# Substitutions in a minibinder against a bacterial Rrf2 family regulator

A phenylalanine near the C terminus was the only aromatic residue in the binding site on the target, a bacterial Rrf2 family transcriptional regulator. Leucines, prolines and glutamates made up much of the remaining site.

Target sequence: MKLNEGVEWAIHCCSILAALPPKTALPAKRLAGFFELPVHYLAKHLQSLSVAGLLKSSKGPGGGYWLAKPAKDIAVLDIVQAIDGHGAHFQCTQIRQNGPTAVAAKCYNKPCGIARTMWQAETAWRKELAAVSLADIQQLGLEETPPQQLEKSLQWFEQVI

Starting binder, 63 residues: MTKKERRARRKAKIVVHFVERLLSNAKHGSDEKIQVAERFAERMSRKSADFKIFYEERLKRLQ

This is the structural model for those sequences.
């Protein structure tokens, strides 16, 4: 299972936005500059977050993106699904119906046991991500960020904001 | 208040908010991170009167 790289970018950008006072906007260009990301690709993902109701945005001077709701009310799963979609990653192609022993699809009364097993694993994975909030991610980041990086982040905020 | 003065006050409030959140969460972190945040706040207080006022108000509430 491989997530879109925009998921990582989105979680990091949302964590920056969550560290600001409510409704404090940052433009995509400034967020991209902080992480040295391609602006146009990041902006596409920020727009997906906005469509999903996780971010709000405005145009013009002083515009940009801000969180649409408190970080504690945003699950990591919400961000993943906004970027990567809600569909199952395991795709069953029904190969048990191939070849000389094939029968009509109606002879089967449920999906293949292999597919069911894989989808149960995906359900467990989604449950874990639904249980972790953006606020929990922020707490982990504050606990784990090296002091030297914390100092550079403070200097960046001073200069950019 | 002028447009320039409003921007400076807004910026000071944002930066104080960020520092306060770091200090609040750093209670579970290392003393080094607390010292980084406090040195930054001291430097900002020398550069910005608005920052100094807002930061000192926040410190009084923590006592």
């Amino acid at each position: 299972m491989k997530l879109n790289e925009g998921v990582e970018w989105a979680i990091h950008c949302c964590s920056i936005l969550a560290a600001l006072p409510p409704k404090t906007a940052l433009p995509a260009k400034r967020l991209a500059g902080f992480f040295e990301l391609p602006v146009h690709y990041l902006a596409k993902h920020l727009q997906s977050l906005s469509v999903a109701g996780l971010l709000k945005s405005s145009k013009g001077p002083g515009g940009g993106y801000w969180l649409a709701k408190p970080a504690k009310d945003i699950a990591v799963l919400d961000i993943v699904q906004a970027i990567d979609g809600h569909g199952a990653h395991f795709q069953c192609t029904q190969i048990r119906q191939n070849g000389p022993t094939a029968v009509a699809a109606k002879c089967y009364n449920k999906p293949c046991g292999i597919a069911r097993t894989m989808w149960q694993a995906e359900t467990a994975w989604r449950k874990e991500l639904a249980a972790v909030s953006l606020a929990d991610i922020q707490q982990l980041g504050l606990e784990e960020t090296p002091p030297q990086q914390l100092e550079k982040s403070l200097q960046w905020f001073e200069q950019v904001i | 208040m002028t447009k320039k003065e409003r921007r400076a006050r807004r910026k000071a409030k944002i930066v104080v908010h960020f520092v306060e959140r770091l200090l609040s969460n750093a209670k579970h972190g290392s003393d080094e991170k607390i010292q980084v945040a406090e040195r930054f706040a001291e430097r900002m207080s020398r550069k910005s009167a608005d920052f100094k006022i807002f930061y000192e108000e926040r410190l009084k509430r923590l006592q």

All structures and outcomes described here came from computation, and no affinity was measured. The binder met the target with two helices, and each mutant was built from and compared with the current lead, initially the starting design.

## H17L

Modeling suggested that the binder retained its affinity upon H17L. In helix 1, the histidine had rested against target L20 and P21, whereas leucine reached only P21. Binder R21 also lost its hydrogen bond to target Q138, so neither lost contact appeared essential. H17 was kept.

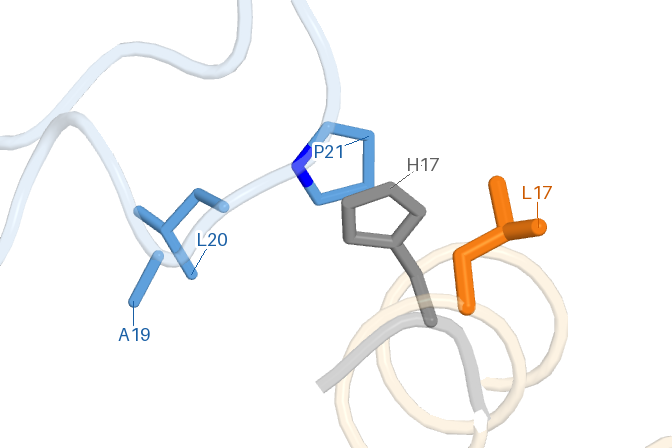
H17L, with the old side chain in gray, the new one in orange, and target A19, L20 and P21 in blue. Dashes in these pictures mark polar contacts in a single prediction; the description keeps to bonds found in a majority of the models.

## K33D

The K33D mutant was predicted to bind more weakly than the current lead and was dropped. From helix 2, the lysine had hydrogen-bonded to the backbone of target L142, E143 and T145 and lain against P147 and L150. The mutant could not be placed reliably, but a carboxylate would plausibly be unwelcome among backbone carbonyls.

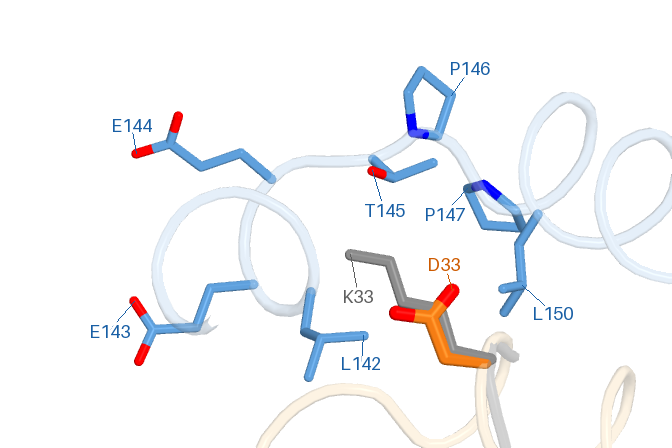
K33D beside target residues L142 to P147 and L150.

## F40M

Next to the current lead, F40M bound worse in the model and was set aside. The helix 2 phenylalanine had covered target L154 and E158. The mutant's binding geometry was uncertain, leaving only the inference that a flexible chain replaced the flat ring poorly.

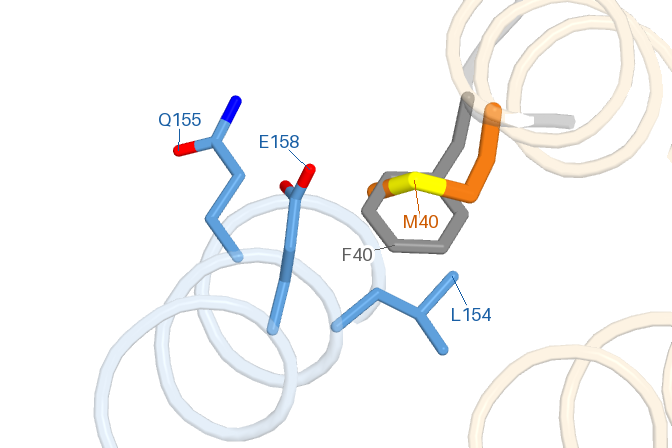
F40M with target L154, Q155 and E158.

## F18I

Modeling indicated a large gain in affinity upon F18I, and this mutant became the current lead. The helix 1 phenylalanine had contacted target A19, L154 and F157, while isoleucine settled against L20 and F157. The smaller, branched side chain probably fitted this hydrophobic patch more comfortably.

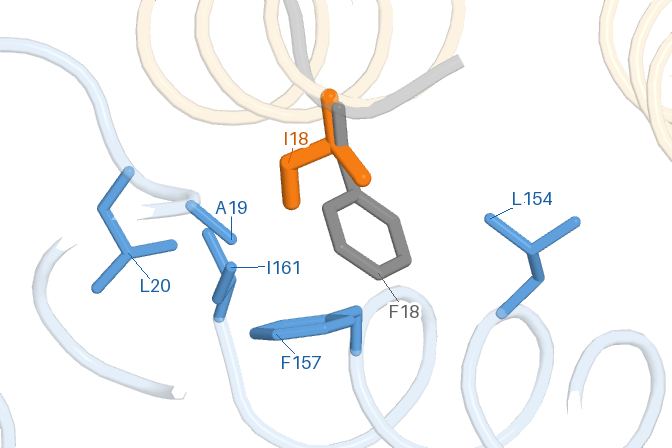
F18I among target A19, L20, L154, F157 and I161.

## R21L

On evaluation, R21L was predicted to bind about as strongly as the current lead. The helix 1 arginine had only grazed target A18, A19 and Q138, and leucine made firmer contact with A19 and L142. The added nonpolar packing brought no evident benefit, so R21 stayed.

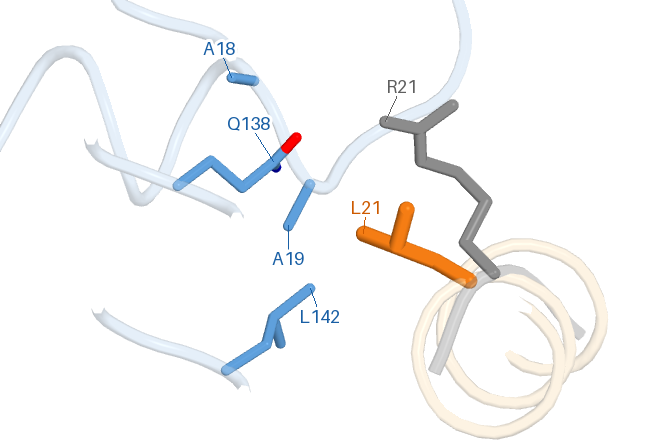
R21L with target A18, A19, Q138 and L142.

## I14H

Relative to the current lead, I14H had far worse predicted binding and was rejected. Isoleucine in helix 1 had nestled against target P21, T24 and I161. Histidine lost T24, although binder V15 gained contact with target I161. A polar ring was probably a poor match for this largely nonpolar surface.

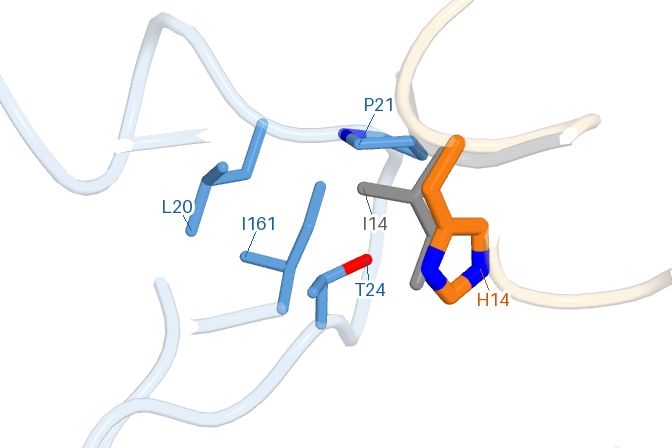
I14H near target L20, P21, T24 and I161.

## F40Y

The models suggested that F40Y cost the binder affinity. Tyrosine preserved the contact with target L154 but exchanged packing against E158 for a hydrogen bond, while binder K33 added packing against target T145. The new bond may not have repaid the cost of stripping water from the hydroxyl. F40 was retained.

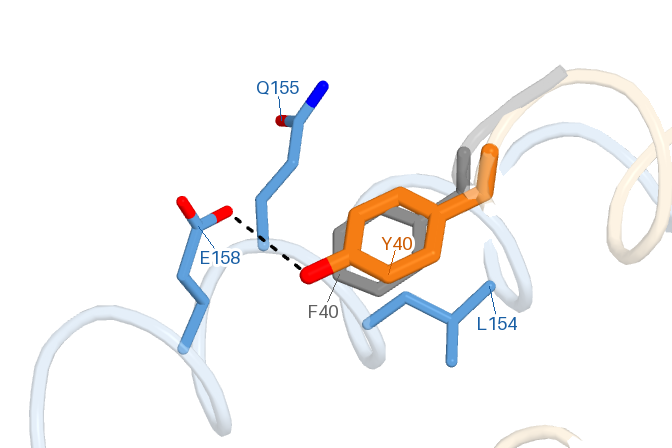
F40Y alongside target L154, Q155 and E158.

## I18Y

The I18Y mutant was computed to bind far more weakly than the current lead. Tyrosine gave up target L20, contacted A19, L154 and F157 as phenylalanine had, and hydrogen-bonded to S153. Binder K11 gained a backbone hydrogen bond to target I161, and binder V36 lost target P147. Both aromatics thus trailed isoleucine, suggesting that ring bulk was unsuitable here, and I18 stayed.

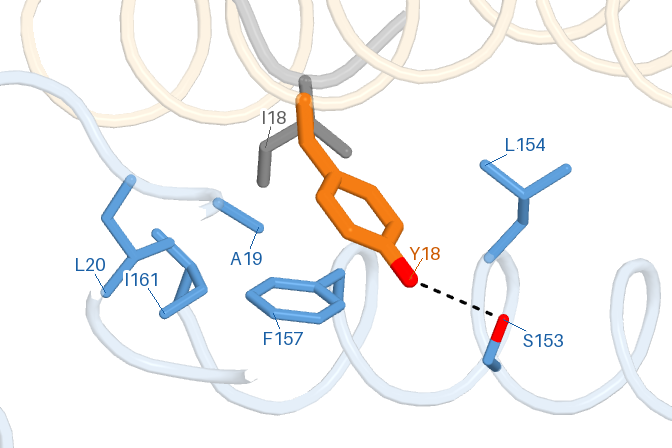
I18Y among target A19, L20, S153, L154, F157 and I161.

## K47E

Compared with the current lead, K47E bound about equally well in the model and was not adopted. A salt bridge from helix 2 to target E158 gave way to neighboring negative charges. The contacts did not explain this tolerance, although solvent may have screened the pair.

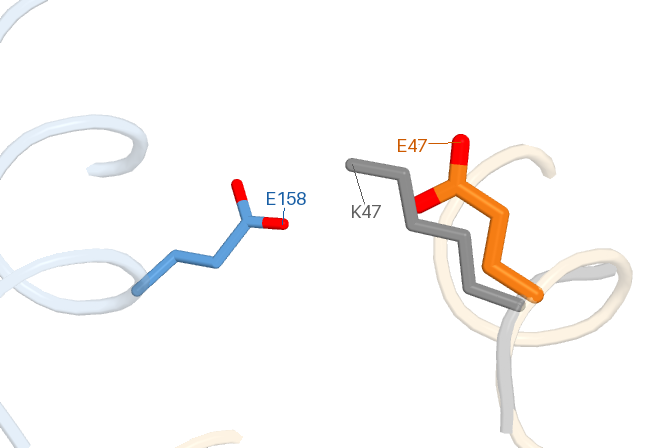
K47E and target E158.

## V15L

Modeling suggested that the binder gained affinity upon V15L, which was carried forward with F18I. Valine in helix 1 had scarcely reached target E158, whereas leucine lay against both F157 and E158. Binder R21 also picked up contact with target A19. The longer side chain appeared to fill space beside the target's aromatic ring.

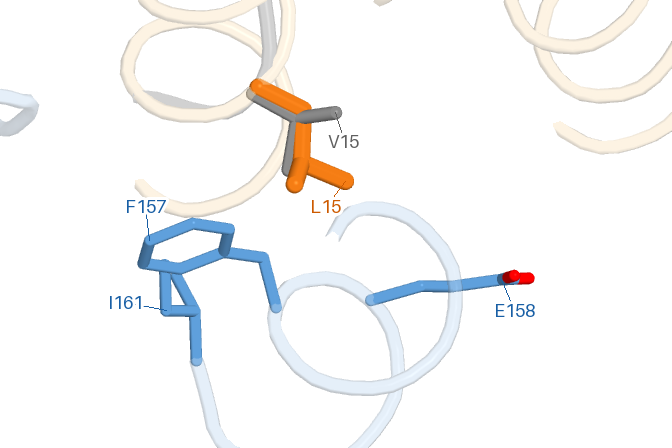
V15L with target F157, E158 and I161.

## H17V

When evaluated, H17V roughly matched the current lead in predicted affinity and was not taken further. Like leucine, valine kept target P21 and lost L20. Binder R21 traded its contacts with target A19 and Q138 for hydrogen bonds to the backbone of A18 and L20, possibly in compensation.

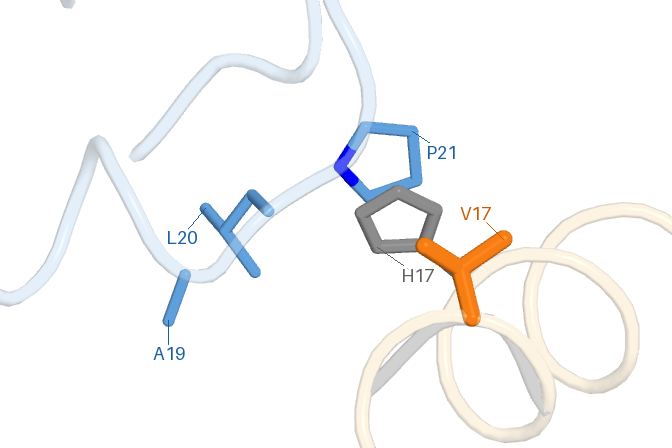
H17V beside target A19, L20 and P21.

## K33V

Next to the current lead, K33V was expected to bind about equally well. Valine kept target L150 but gave up P147 and the lysine's backbone hydrogen bonds. A new salt bridge between binder R39 and target E151 may have offset those losses. K33 stayed, although it appeared replaceable.

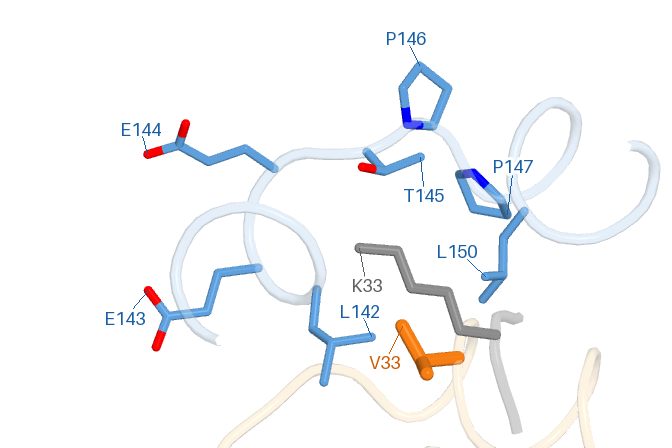
K33V with target residues L142 to P147 and L150.

## F40D

Modeling pointed to a loss of affinity upon F40D, and the substitution was discarded. Aspartate still touched target L154 but lost E158 and brought its negative charge near E151. Binder R21 also lost contact with target A19. Repulsion probably compounded the loss of the nonpolar ring, which neither methionine nor tyrosine had matched.

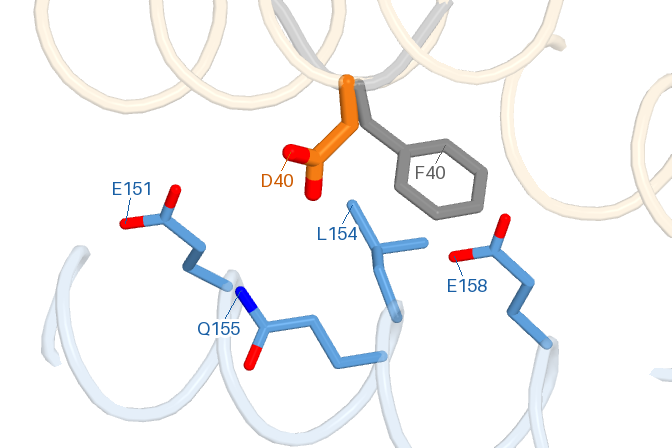
F40D near target E151, L154, Q155 and E158.

## A37S

The A37S mutant was predicted to bind about as tightly as the current lead. Alanine in helix 2 had only skimmed target L154, and serine was similarly peripheral to L150 and L154, which probably explained the tolerance. Binder R21 lost its packing against target A19 without evident cost. A37 was kept.

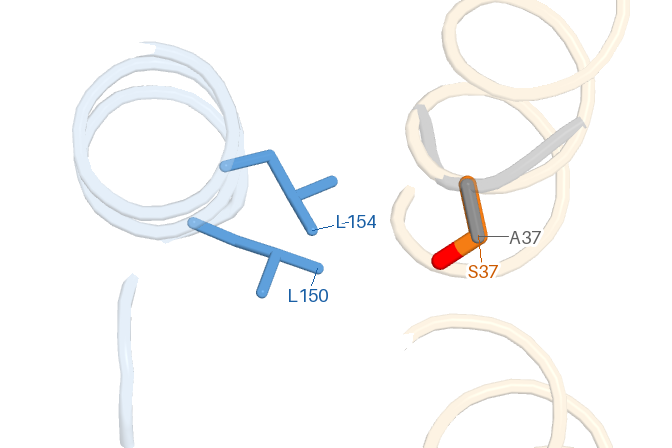
A37S with target L150 and L154.

## K33Q

Against the current lead, K33Q showed similar computed binding and was not adopted. Glutamine preserved the hydrogen bonds to the backbone of target L142 and T145 and the contact with L150, but lost E143 and P147. Binder H28 gained contact with target Q139. A neutral amide seemed an adequate stand-in for lysine.

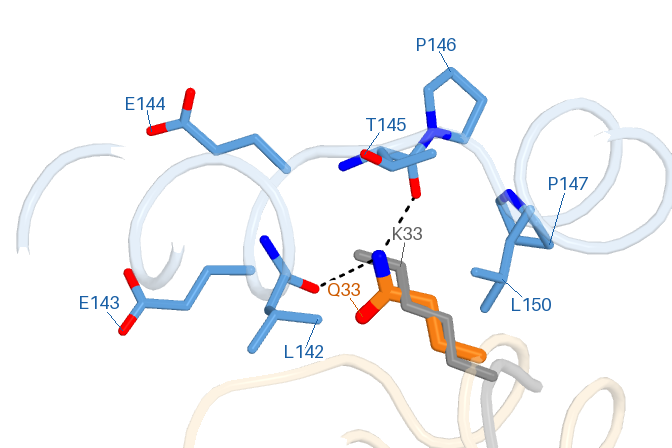
K33Q alongside target residues L142 to P147 and L150.

## G29L

The models indicated higher affinity upon G29L, which joined F18I and V15L in the current lead. Glycine, in the loop between the binder's helices, had made no persistent contact. Leucine reached target L142, and binder H28 came against target Q139. Covering more of L142 likely extended the hydrophobic interface.

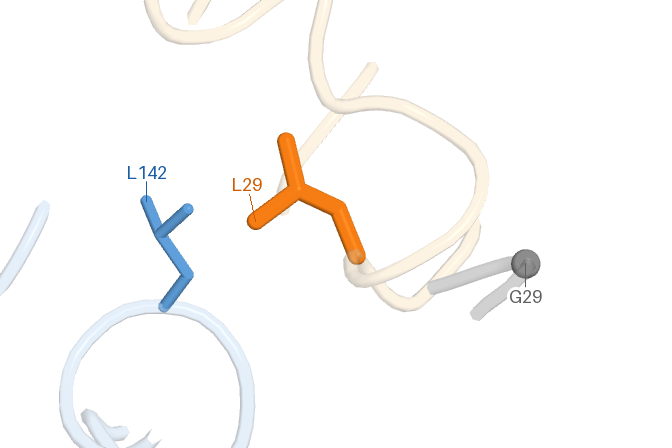
G29L and target L142, with the old binder superimposed on the new pose.

## R43Y

On evaluation, R43Y was expected to bind about as strongly as the current lead. The helix 2 arginine had formed a salt bridge with target E158, which tyrosine replaced with a hydrogen bond and packing. Binder H28 also added packing against target E143. The exchange appeared roughly even, and R43 stayed.

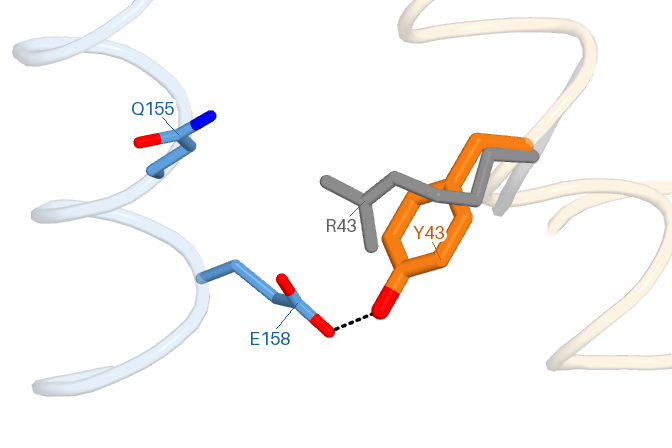
R43Y with target Q155 and E158.

## R43K

Relative to the current lead, R43K bound about equally well in the model and was not carried forward. Lysine preserved the salt bridge to target E158, so either basic side chain seemed to serve.

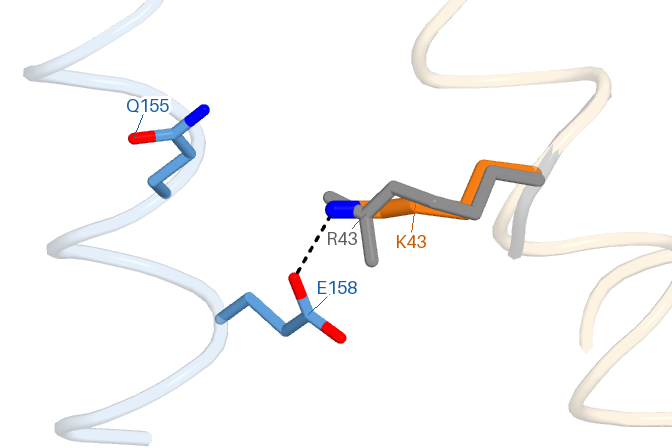
R43K beside target Q155 and E158.

## H28M

Modeling suggested that affinity was retained upon H28M, leaving the current lead unchanged. At the end of helix 1, histidine had rested on target Q139 and hydrogen-bonded to E143. Methionine lay against both, apparently making up for the lost bond.

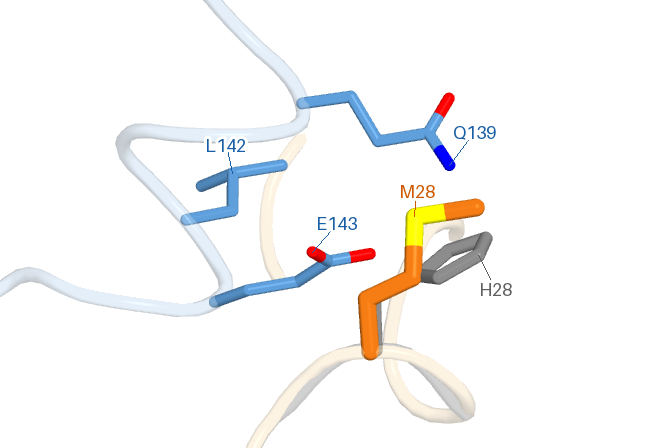
H28M near target Q139, L142 and E143.

## V15L, F18I and G29L together

The best design carried V15L, F18I and G29L. It was predicted to bind far better than the starting binder, and its interface was modeled with confidence.

Final sequence: MTKKERRARRKAKILVHIVERLLSNAKHLSDEKIQVAERFAERMSRKSADFKIFYEERLKRLQ

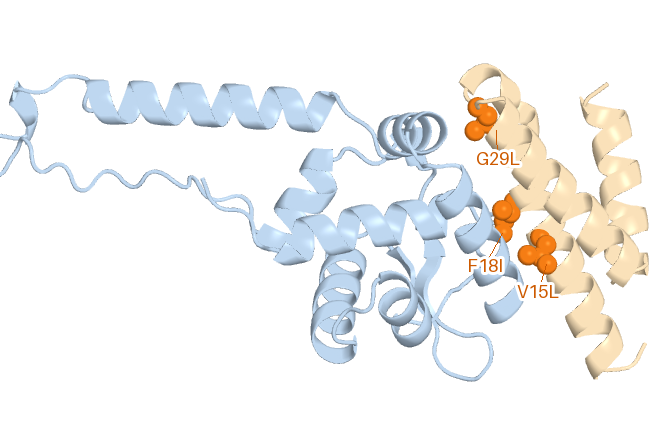
The final complex, with the target in pale blue, the binder in pale orange, and the V15L, F18I and G29L side chains as orange spheres.

The predictions favored aliphatic side chains at the center of binder helix 1: isoleucine at 14 against target P21, T24 and I161, leucine at 15 against F157 and E158, and isoleucine at 18 against L20 and F157. They also favored leucine at loop position 29 over target L142, and phenylalanine at helix 2 position 40 across target L154 and E158.

Polar contacts were more negotiable. Binder positions 17, 21, 28, 37, 43 and 47 tolerated the substitutions tried, and position 33 accepted lysine, glutamine or valine. The predictions argued against histidine at 14, aromatic rings at 18, aspartate at 33, and methionine, tyrosine or aspartate at 40. Overall, they favored nonpolar side chains sized to each patch over additional hydrogen bonds.